The site on this target, a DUF6883 domain-containing protein from Methylobacterium, mixes two kinds of chemistry. Aromatic and aliphatic side chains lie among lysines, arginines and acids, so a binder has to cover greasy surface without stranding the charged groups beside it. The run began from a 93-residue helical minibinder. All structures and outcomes here are computed, with each mutation's effect inferred from a prediction of the interface rather than measured.

Target: MHRLLAVGDYLPDVHCPLVKVTGYLLSPDPRVDGQGKRAFFEAFGFKREHPGALISALEIHGVENPVVRCRKDEWGFYWECSGPLKCPNGREPTVKTVWILRPGQEIPSLVTAVPD

Starting binder: NEEEEEEEEREFVLGLLEMLKDILEEVEKEGEATEEQKELFQDYMEDVLSEFLFRGKIDSEEFFATLDSLAKLSLFEAYDALYELFEKYELRQ

Predicted complex (target, then binder):
Amino acid sequence: MHRLLAVGDYLPDVHCPLVKVTGYLLSPDPRVDGQGKRAFFEAFGFKREHPGALISALEIHGVENPVVRCRKDEWGFYWECSGPLKCPNGREPTVKTVWILRPGQEIPSLVTAVPD
Amino acid sequence: NEEEEEEEEREFVLGLLEMLKDILEEVEKEGEATEEQKELFQDYMEDVLSEFLFRGKIDSEEFFATLDSLAKLSLFEAYDALYELFEKYELRQ
């Protein structure tokens, strides 16, 4: 199902793993990036102490914004979605989310989220 | 401060590259990679490329083209290619 989705389509569901938020996007470790990635999301009201807000916002982003790039390779299907991220402070910065559906999985998982 | 941010990014990416290298050393001892080792390698590789994408060192087109290229390589060749990419972007000013 997901593996047939192309540019202009919408992903029917996605999953943002907790560790991608707590261990990467909002990581407190300065070696991972306490100044860039975390600062970006925190400027819009996301907090590491309440990771569910970012998880939900990214999952909403992945299904409410159209696929703008896709690729199939031996590691799976990748999709990039671009559009506004709905943030706790009411702002909606444009971001890109990248999702992967690995062989044997049913729901794409977040690879990354970056400013566009 | 830009110098501190670049050093922190470098240390993070080097840490990921070291994890990839550790996987490869286990694969060499065992003779072939398990599916678990391949998935872990892929996860760290994706994190390296995600860091470059977030920092603007590559764009989305380069990100996906690189993923496609690496997927066609052995894990050892993919590691070498990732390390070369890291050196390329580390040397950009």

The binder's second helix lay across target Y24, W75 and Y78, its third covered strands bearing target R69, R71 and V98, and its first reached the loop around target R31. Each candidate was made from, and compared with, the best design so far, called the parent.

## Candidate 1: E8N/E11F/R55Q

Binder E8 grazed target P30, R31 and Q35, E11 had no steady partner, and R55 sat near the like charge of target K37. Predicted affinity was lower with the three mutations. N8 rested on target P30 and Q55 on target Q35, while F11 found no lasting contact. These changes do not reveal which mutation was costly.

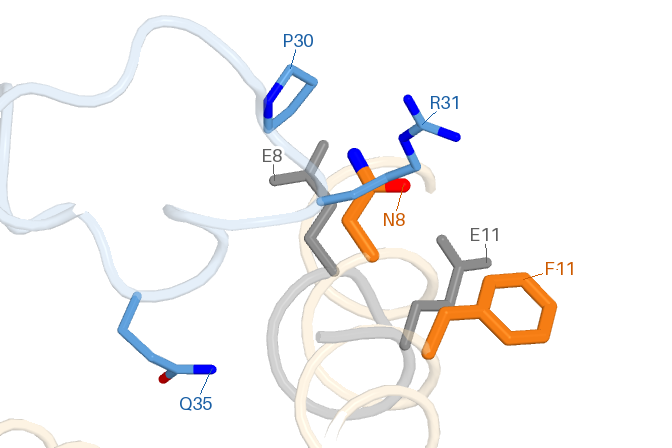
E8N and E11F near target P30, R31 and Q35, with old side chains gray, new ones orange and target residues blue. Each close-up shows one of several predicted models, with close polar atoms joined by dashes; the text goes by what most predictions agree on, which may be fewer bonds.

## Candidate 2: A71N

Binder A71, on the third helix, lay against target D73 and W75. Asparagine here was expected to hurt. The complex could not be placed with confidence, so it is only a guess that a larger, polar group fitted poorly in this close approach.

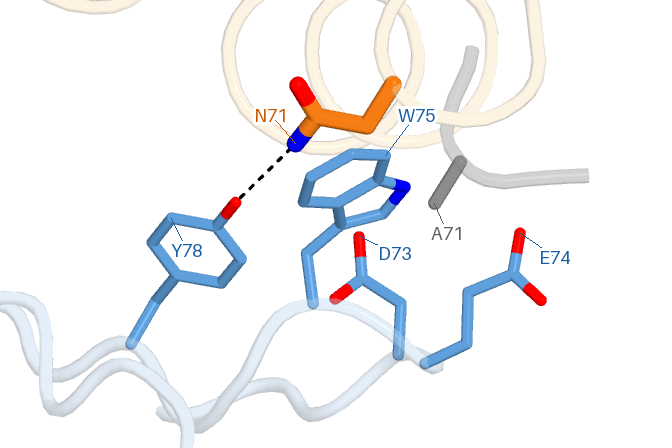
A71N with target D73, E74, W75 and Y78.

## Candidate 3: E46M

In the second helix, binder E46 touched target V111, hydrogen-bonded to target Y78 and formed a salt bridge with target R102. The modelled interaction became much stronger with methionine, and this candidate became the parent. M46 nestled against target W75, Y78 and V111, while binder E39 picked up target R102 and Q105. A flexible nonpolar chain probably suited this aromatic patch better than a carboxylate, which is costly to strip of water even when it finds partners.

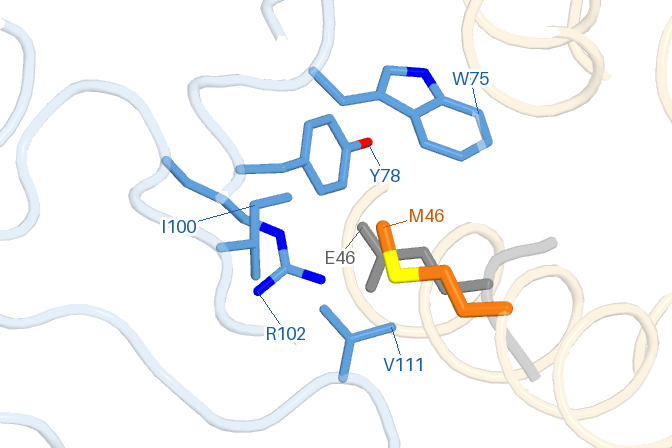
E46M among target W75, Y78, I100, R102 and V111.

## Candidate 4: R55N

Binder R55 now only brushed target Q35. Predicted affinity was higher with asparagine, which was carried forward. N55 hydrogen-bonded to target Q35, and binder E51 settled against target Y24. A short neutral amide may have suited this edge, near target K37, better than a positive charge. Glutamine had also reached Q35 in candidate 1, but its own effect there could not be separated from the other mutations.

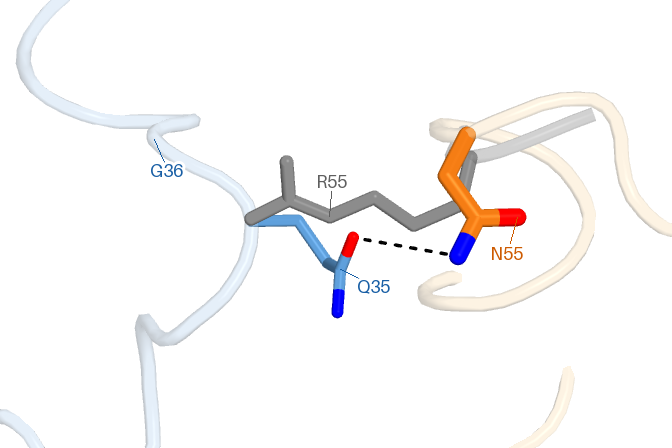
R55N beside target Q35 and G36.

## Candidate 5: E18R/F63Y/L70F

All three binder residues made only glancing contact: E18 with target R31, F63 with target V98, V111 and T112, and L70 with target W75. The combination was expected to hurt badly, and gave no reliable pose. Charge repulsion, a hydroxyl among valines and added bulk were all possible causes.

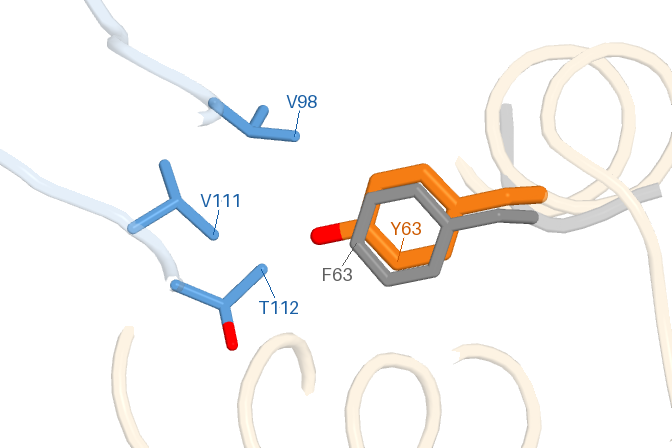
F63Y with target V98, V111 and T112.

## Candidate 6: D47M

Binder D47 formed a salt bridge with target K20 and lay against target Y24, with a backbone hydrogen bond to it. With methionine, the modelled interaction was far weaker. M47 still touched Y24 but made neither polar link, and binder S50 and E51 lost their packing on that ring. The aspartate seemed to anchor this stretch of helix in a way that nonpolar contact could not replace.

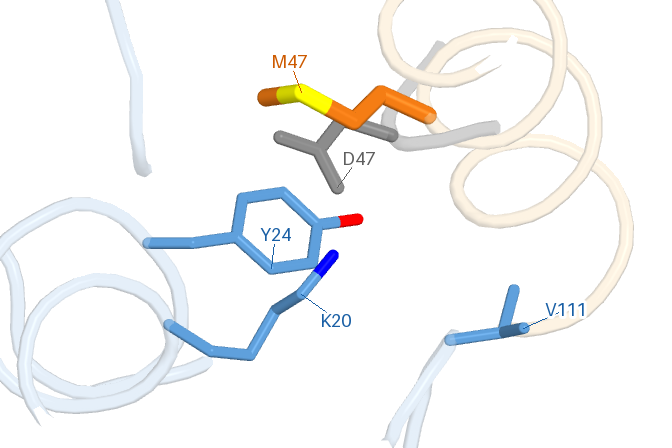
D47M near target K20, Y24 and V111.

## Candidate 7: M46L/F64Y/D68E

Binder M46 lay on target W75, Y78 and V111, F64 on target R71, Y78, E80 and V98, and D68 on target D73. These conservative mutations together lowered predicted affinity. Y64 added a hydrogen bond to target E80 and E68 stayed on D73, but L46 no longer reached Y78. Binder S50 and E51 also lost hydrogen bonds to target T112 and Y24, respectively. Leucine's shorter reach may have mattered, though it was not tested alone.

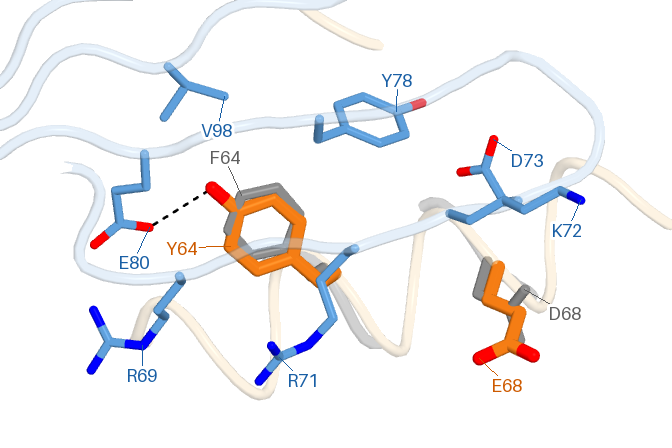
F64Y and D68E with target R69, R71, D73, Y78, E80 and V98.

## Candidate 8: M46E/D47F/K72F

This candidate altered binder M46 on the aromatic patch, D47 at target K20 and Y24, and K72, which just reached target E74. Predicted affinity was much lower, and the binder's placement was uncertain. Restoring E46 and removing the acid at 47 were both plausible causes, given candidates 3 and 6; the effect of K72F remained unknown.

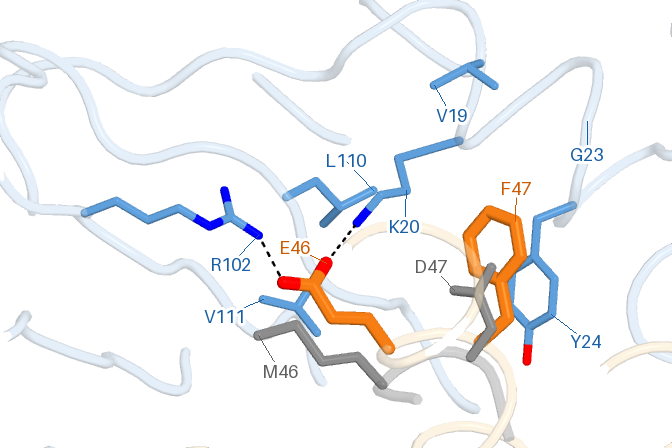
D47F and M46E near target K20, Y24, R102 and V111.

## Candidate 9: F12Q/E39N/A71Y

Binder F12 spread along the target loop from P30 to Q35, E39 leaned on target R102, and A71 met target D73, E74 and W75. The modelled interaction weakened sharply, with no trustworthy pose to inspect. Losing the ring at 12 or crowding position 71, where asparagine had already fared poorly, could each have contributed.

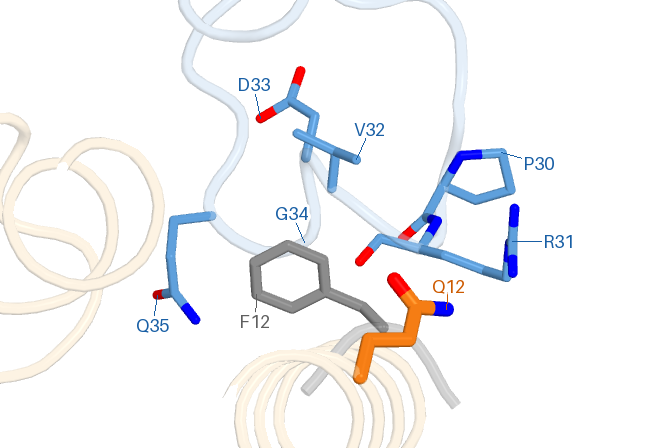
F12Q laid onto the parent's pose, beside target P30 through Q35.

## Candidate 10: E39I/F54Y/D68A

Binder E39 lay against target R102 and D68 against target D73, while F54 contacted target Q35, G36, K37, F40, V114 and P115. The set was expected to help, and it became the new parent. I39 kept the contact with R102, Y54 hydrogen-bonded to the backbone of G36, and A68 largely withdrew from D73. Binder F12 also gained target Y24. The new hydrogen bond and the removal of an acid next to an acid were both reasonable explanations, but no mutation was isolated.

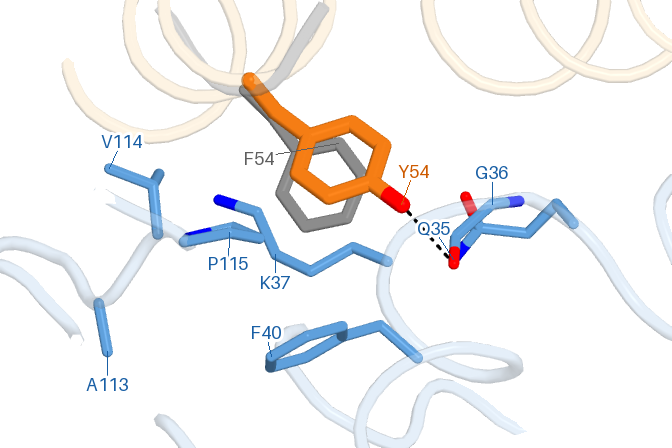
F54Y among target Q35, G36, K37, F40, V114 and P115.

## Candidate 11: E51M

Binder E51 lay against target Y24 and hydrogen-bonded to it. Methionine gave a much lower predicted affinity. M51 contacted target Q35 instead, binder S50 came off Y24, and binder Y54 lost its hold on target G36. The glutamate's hydrogen bond probably helped seat its neighbours as well.

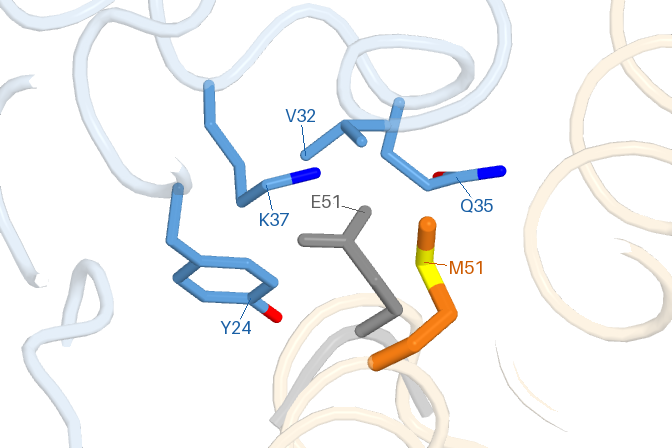
E51M with target Y24, V32, Q35 and K37.

## Candidate 12: E9R

Binder E9, on the first helix, had no persistent contact with the target. Reversing its charge left the modelled interaction essentially unchanged, and the parent was retained. R9 found no partner either, as would be expected of a position outside the interface.

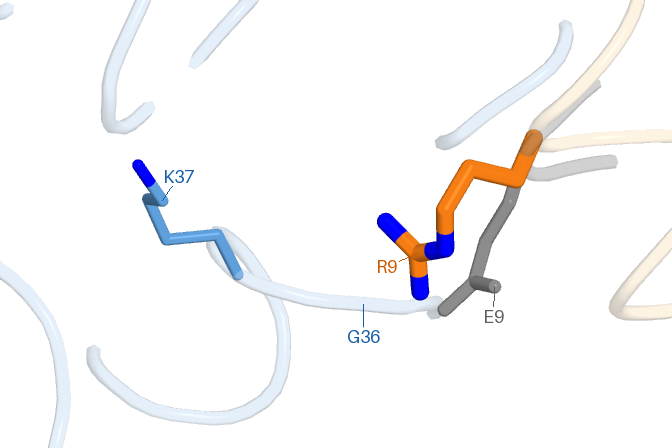
E9R, with target G36 and K37 drawn.

## Candidate 13: L67I

Binder L67 sat against target W75 and Y78. Predicted affinity was about the same with isoleucine, so leucine stayed. I67 touched both rings, although binder M46 lost contact with Y78. The position apparently accepted either shape of aliphatic side chain.

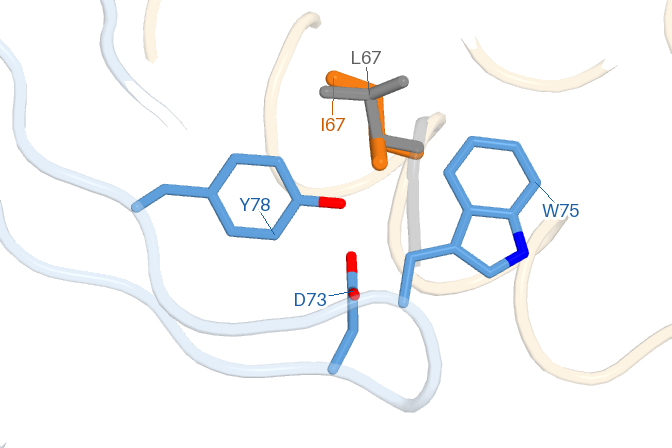
L67I beside target D73, W75 and Y78.

## Candidate 14: E51W

This mutation again replaced the binder glutamate that hydrogen-bonded to target Y24. Tryptophan was expected to hurt severely. Like methionine, it went to target Q35, and this time binder F12 lost contact with Y24. Two quite different hydrophobic residues had now left the tyrosine, suggesting that the glutamate's polar bond counted for more than bulk.

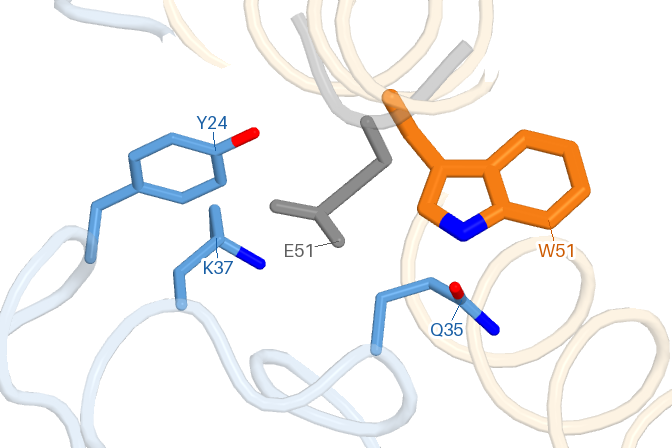
E51W with target Y24, Q35 and K37.

## Candidate 15: E9D/E11N/Q42R

Binder E9 and E11 had no regular partners, whereas Q42 lay on target W75 and hydrogen-bonded to target R102. The modelled interaction got weaker. D9 remained free, N11 skimmed target R31, and R42 kept W75 but lost the bond to R102. Placing one arginine near another was the most likely fault, though the other mutations could have contributed.

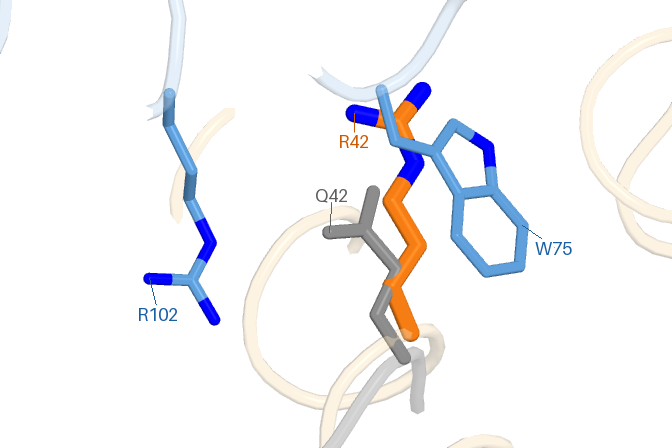
Q42R with target W75 and R102.

## Candidate 16: D43G

Binder D43, in the second helix, formed a salt bridge with target R102. Predicted affinity fell steeply with glycine, and the binder shifted on the target. G43 made a backbone hydrogen bond to target Y24 and binder D22 paired with target R31, but binder F12, I39 and M46 lost target Y24, R102 and W75, respectively. The salt bridge probably helped fix the binder's position, and glycine may also have loosened the helix.

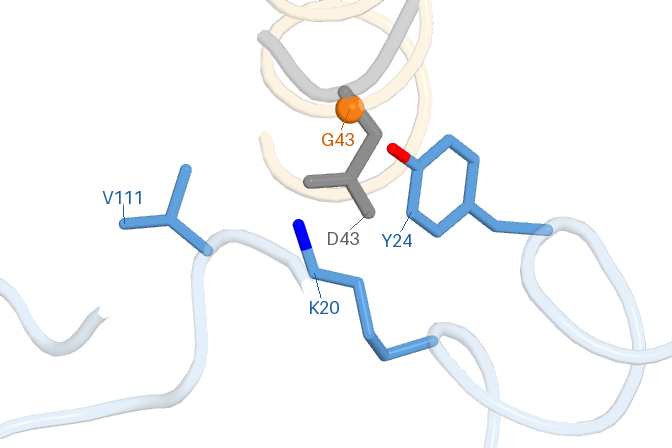
D43G with the parent binder laid onto the new pose, near target K20, Y24 and V111.

## Candidate 17: E8A

Binder E8 made only faint contact with target V32 and D33. Alanine was expected to help, and was kept. A8 itself scarcely touched target R31 and Q35, but binder E11 now met R31, with a backbone hydrogen bond, and binder F12 reached target D29. A small, helix-favoring residue may have let the first helix settle against the loop. Asparagine here had been tried only in combination, so it did not test that idea.

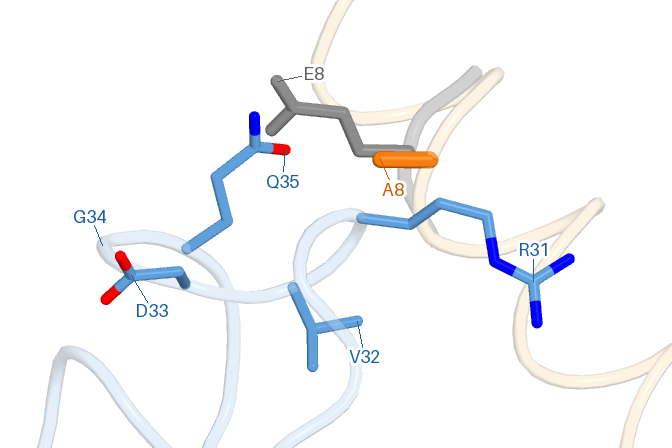
E8A beside the target loop from R31 to Q35.

## Candidate 18: S50T

Binder S50 sat against target Y24 and T112 and hydrogen-bonded to T112. Threonine made the modelled interaction much weaker. T50 preserved all of these contacts, so the local picture did not explain the loss. Farther away, binder E11 lost its bond to target R31, and binder F12 left target S27 and D29 for R31. The extra methyl may have nudged the binder out of position.

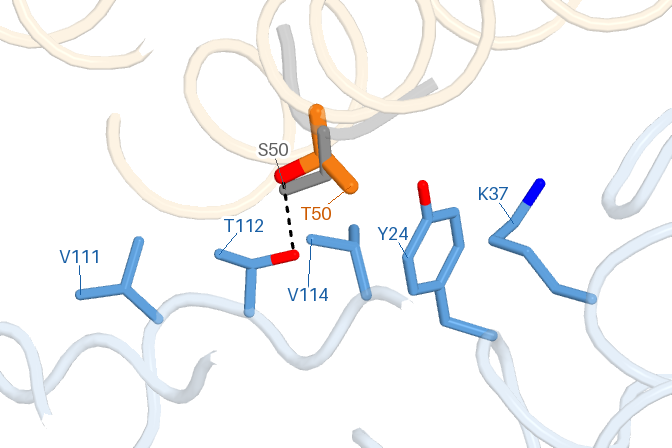
S50T among target Y24, K37, V111, T112 and V114.

## What the target wants

Candidate 17 was the best design overall. It carried E8A/E39I/E46M/F54Y/R55N/D68A, with a confidently modelled interface and a predicted affinity far higher than that of the start.

Final binder: NEEEEEEAEREFVLGLLEMLKDILEEVEKEGEATEEQKILFQDYMMDVLSEFLYNGKIDSEEFFATLASLAKLSLFEAYDALYELFEKYELRQ

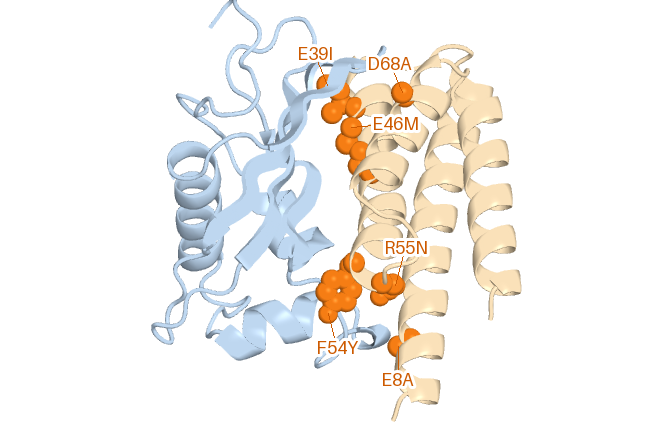
The final complex, with the target pale blue, the binder pale orange and the side chains that differ from the start as orange spheres.

The predictions favored nonpolar cover for target W75, Y78 and V111, with methionine at binder position 46 and leucine or isoleucine at 67. Around that patch they favored specific polar partners: binder D43 for target R102, D47 for target K20, and E51 for target Y24. Tight spots appeared to need small residues, serine at binder 50 and alanine at 71, while alanine at 8 and asparagine at 55 were each expected to help at the edges.

Binder aromatics covered the flanks, with F12 on target Y24 and the following loop, Y54 at target G36 and K37, and F63 and F64 on the strands around target V98. These were changed only in combinations, so their individual worth was less certain, as was that of Q42, I39 and A68.

The changes to avoid, by these predictions, were an acid at binder 46, hydrophobic replacements at 47 or 51, glycine at 43, and larger side chains at 50 or 71.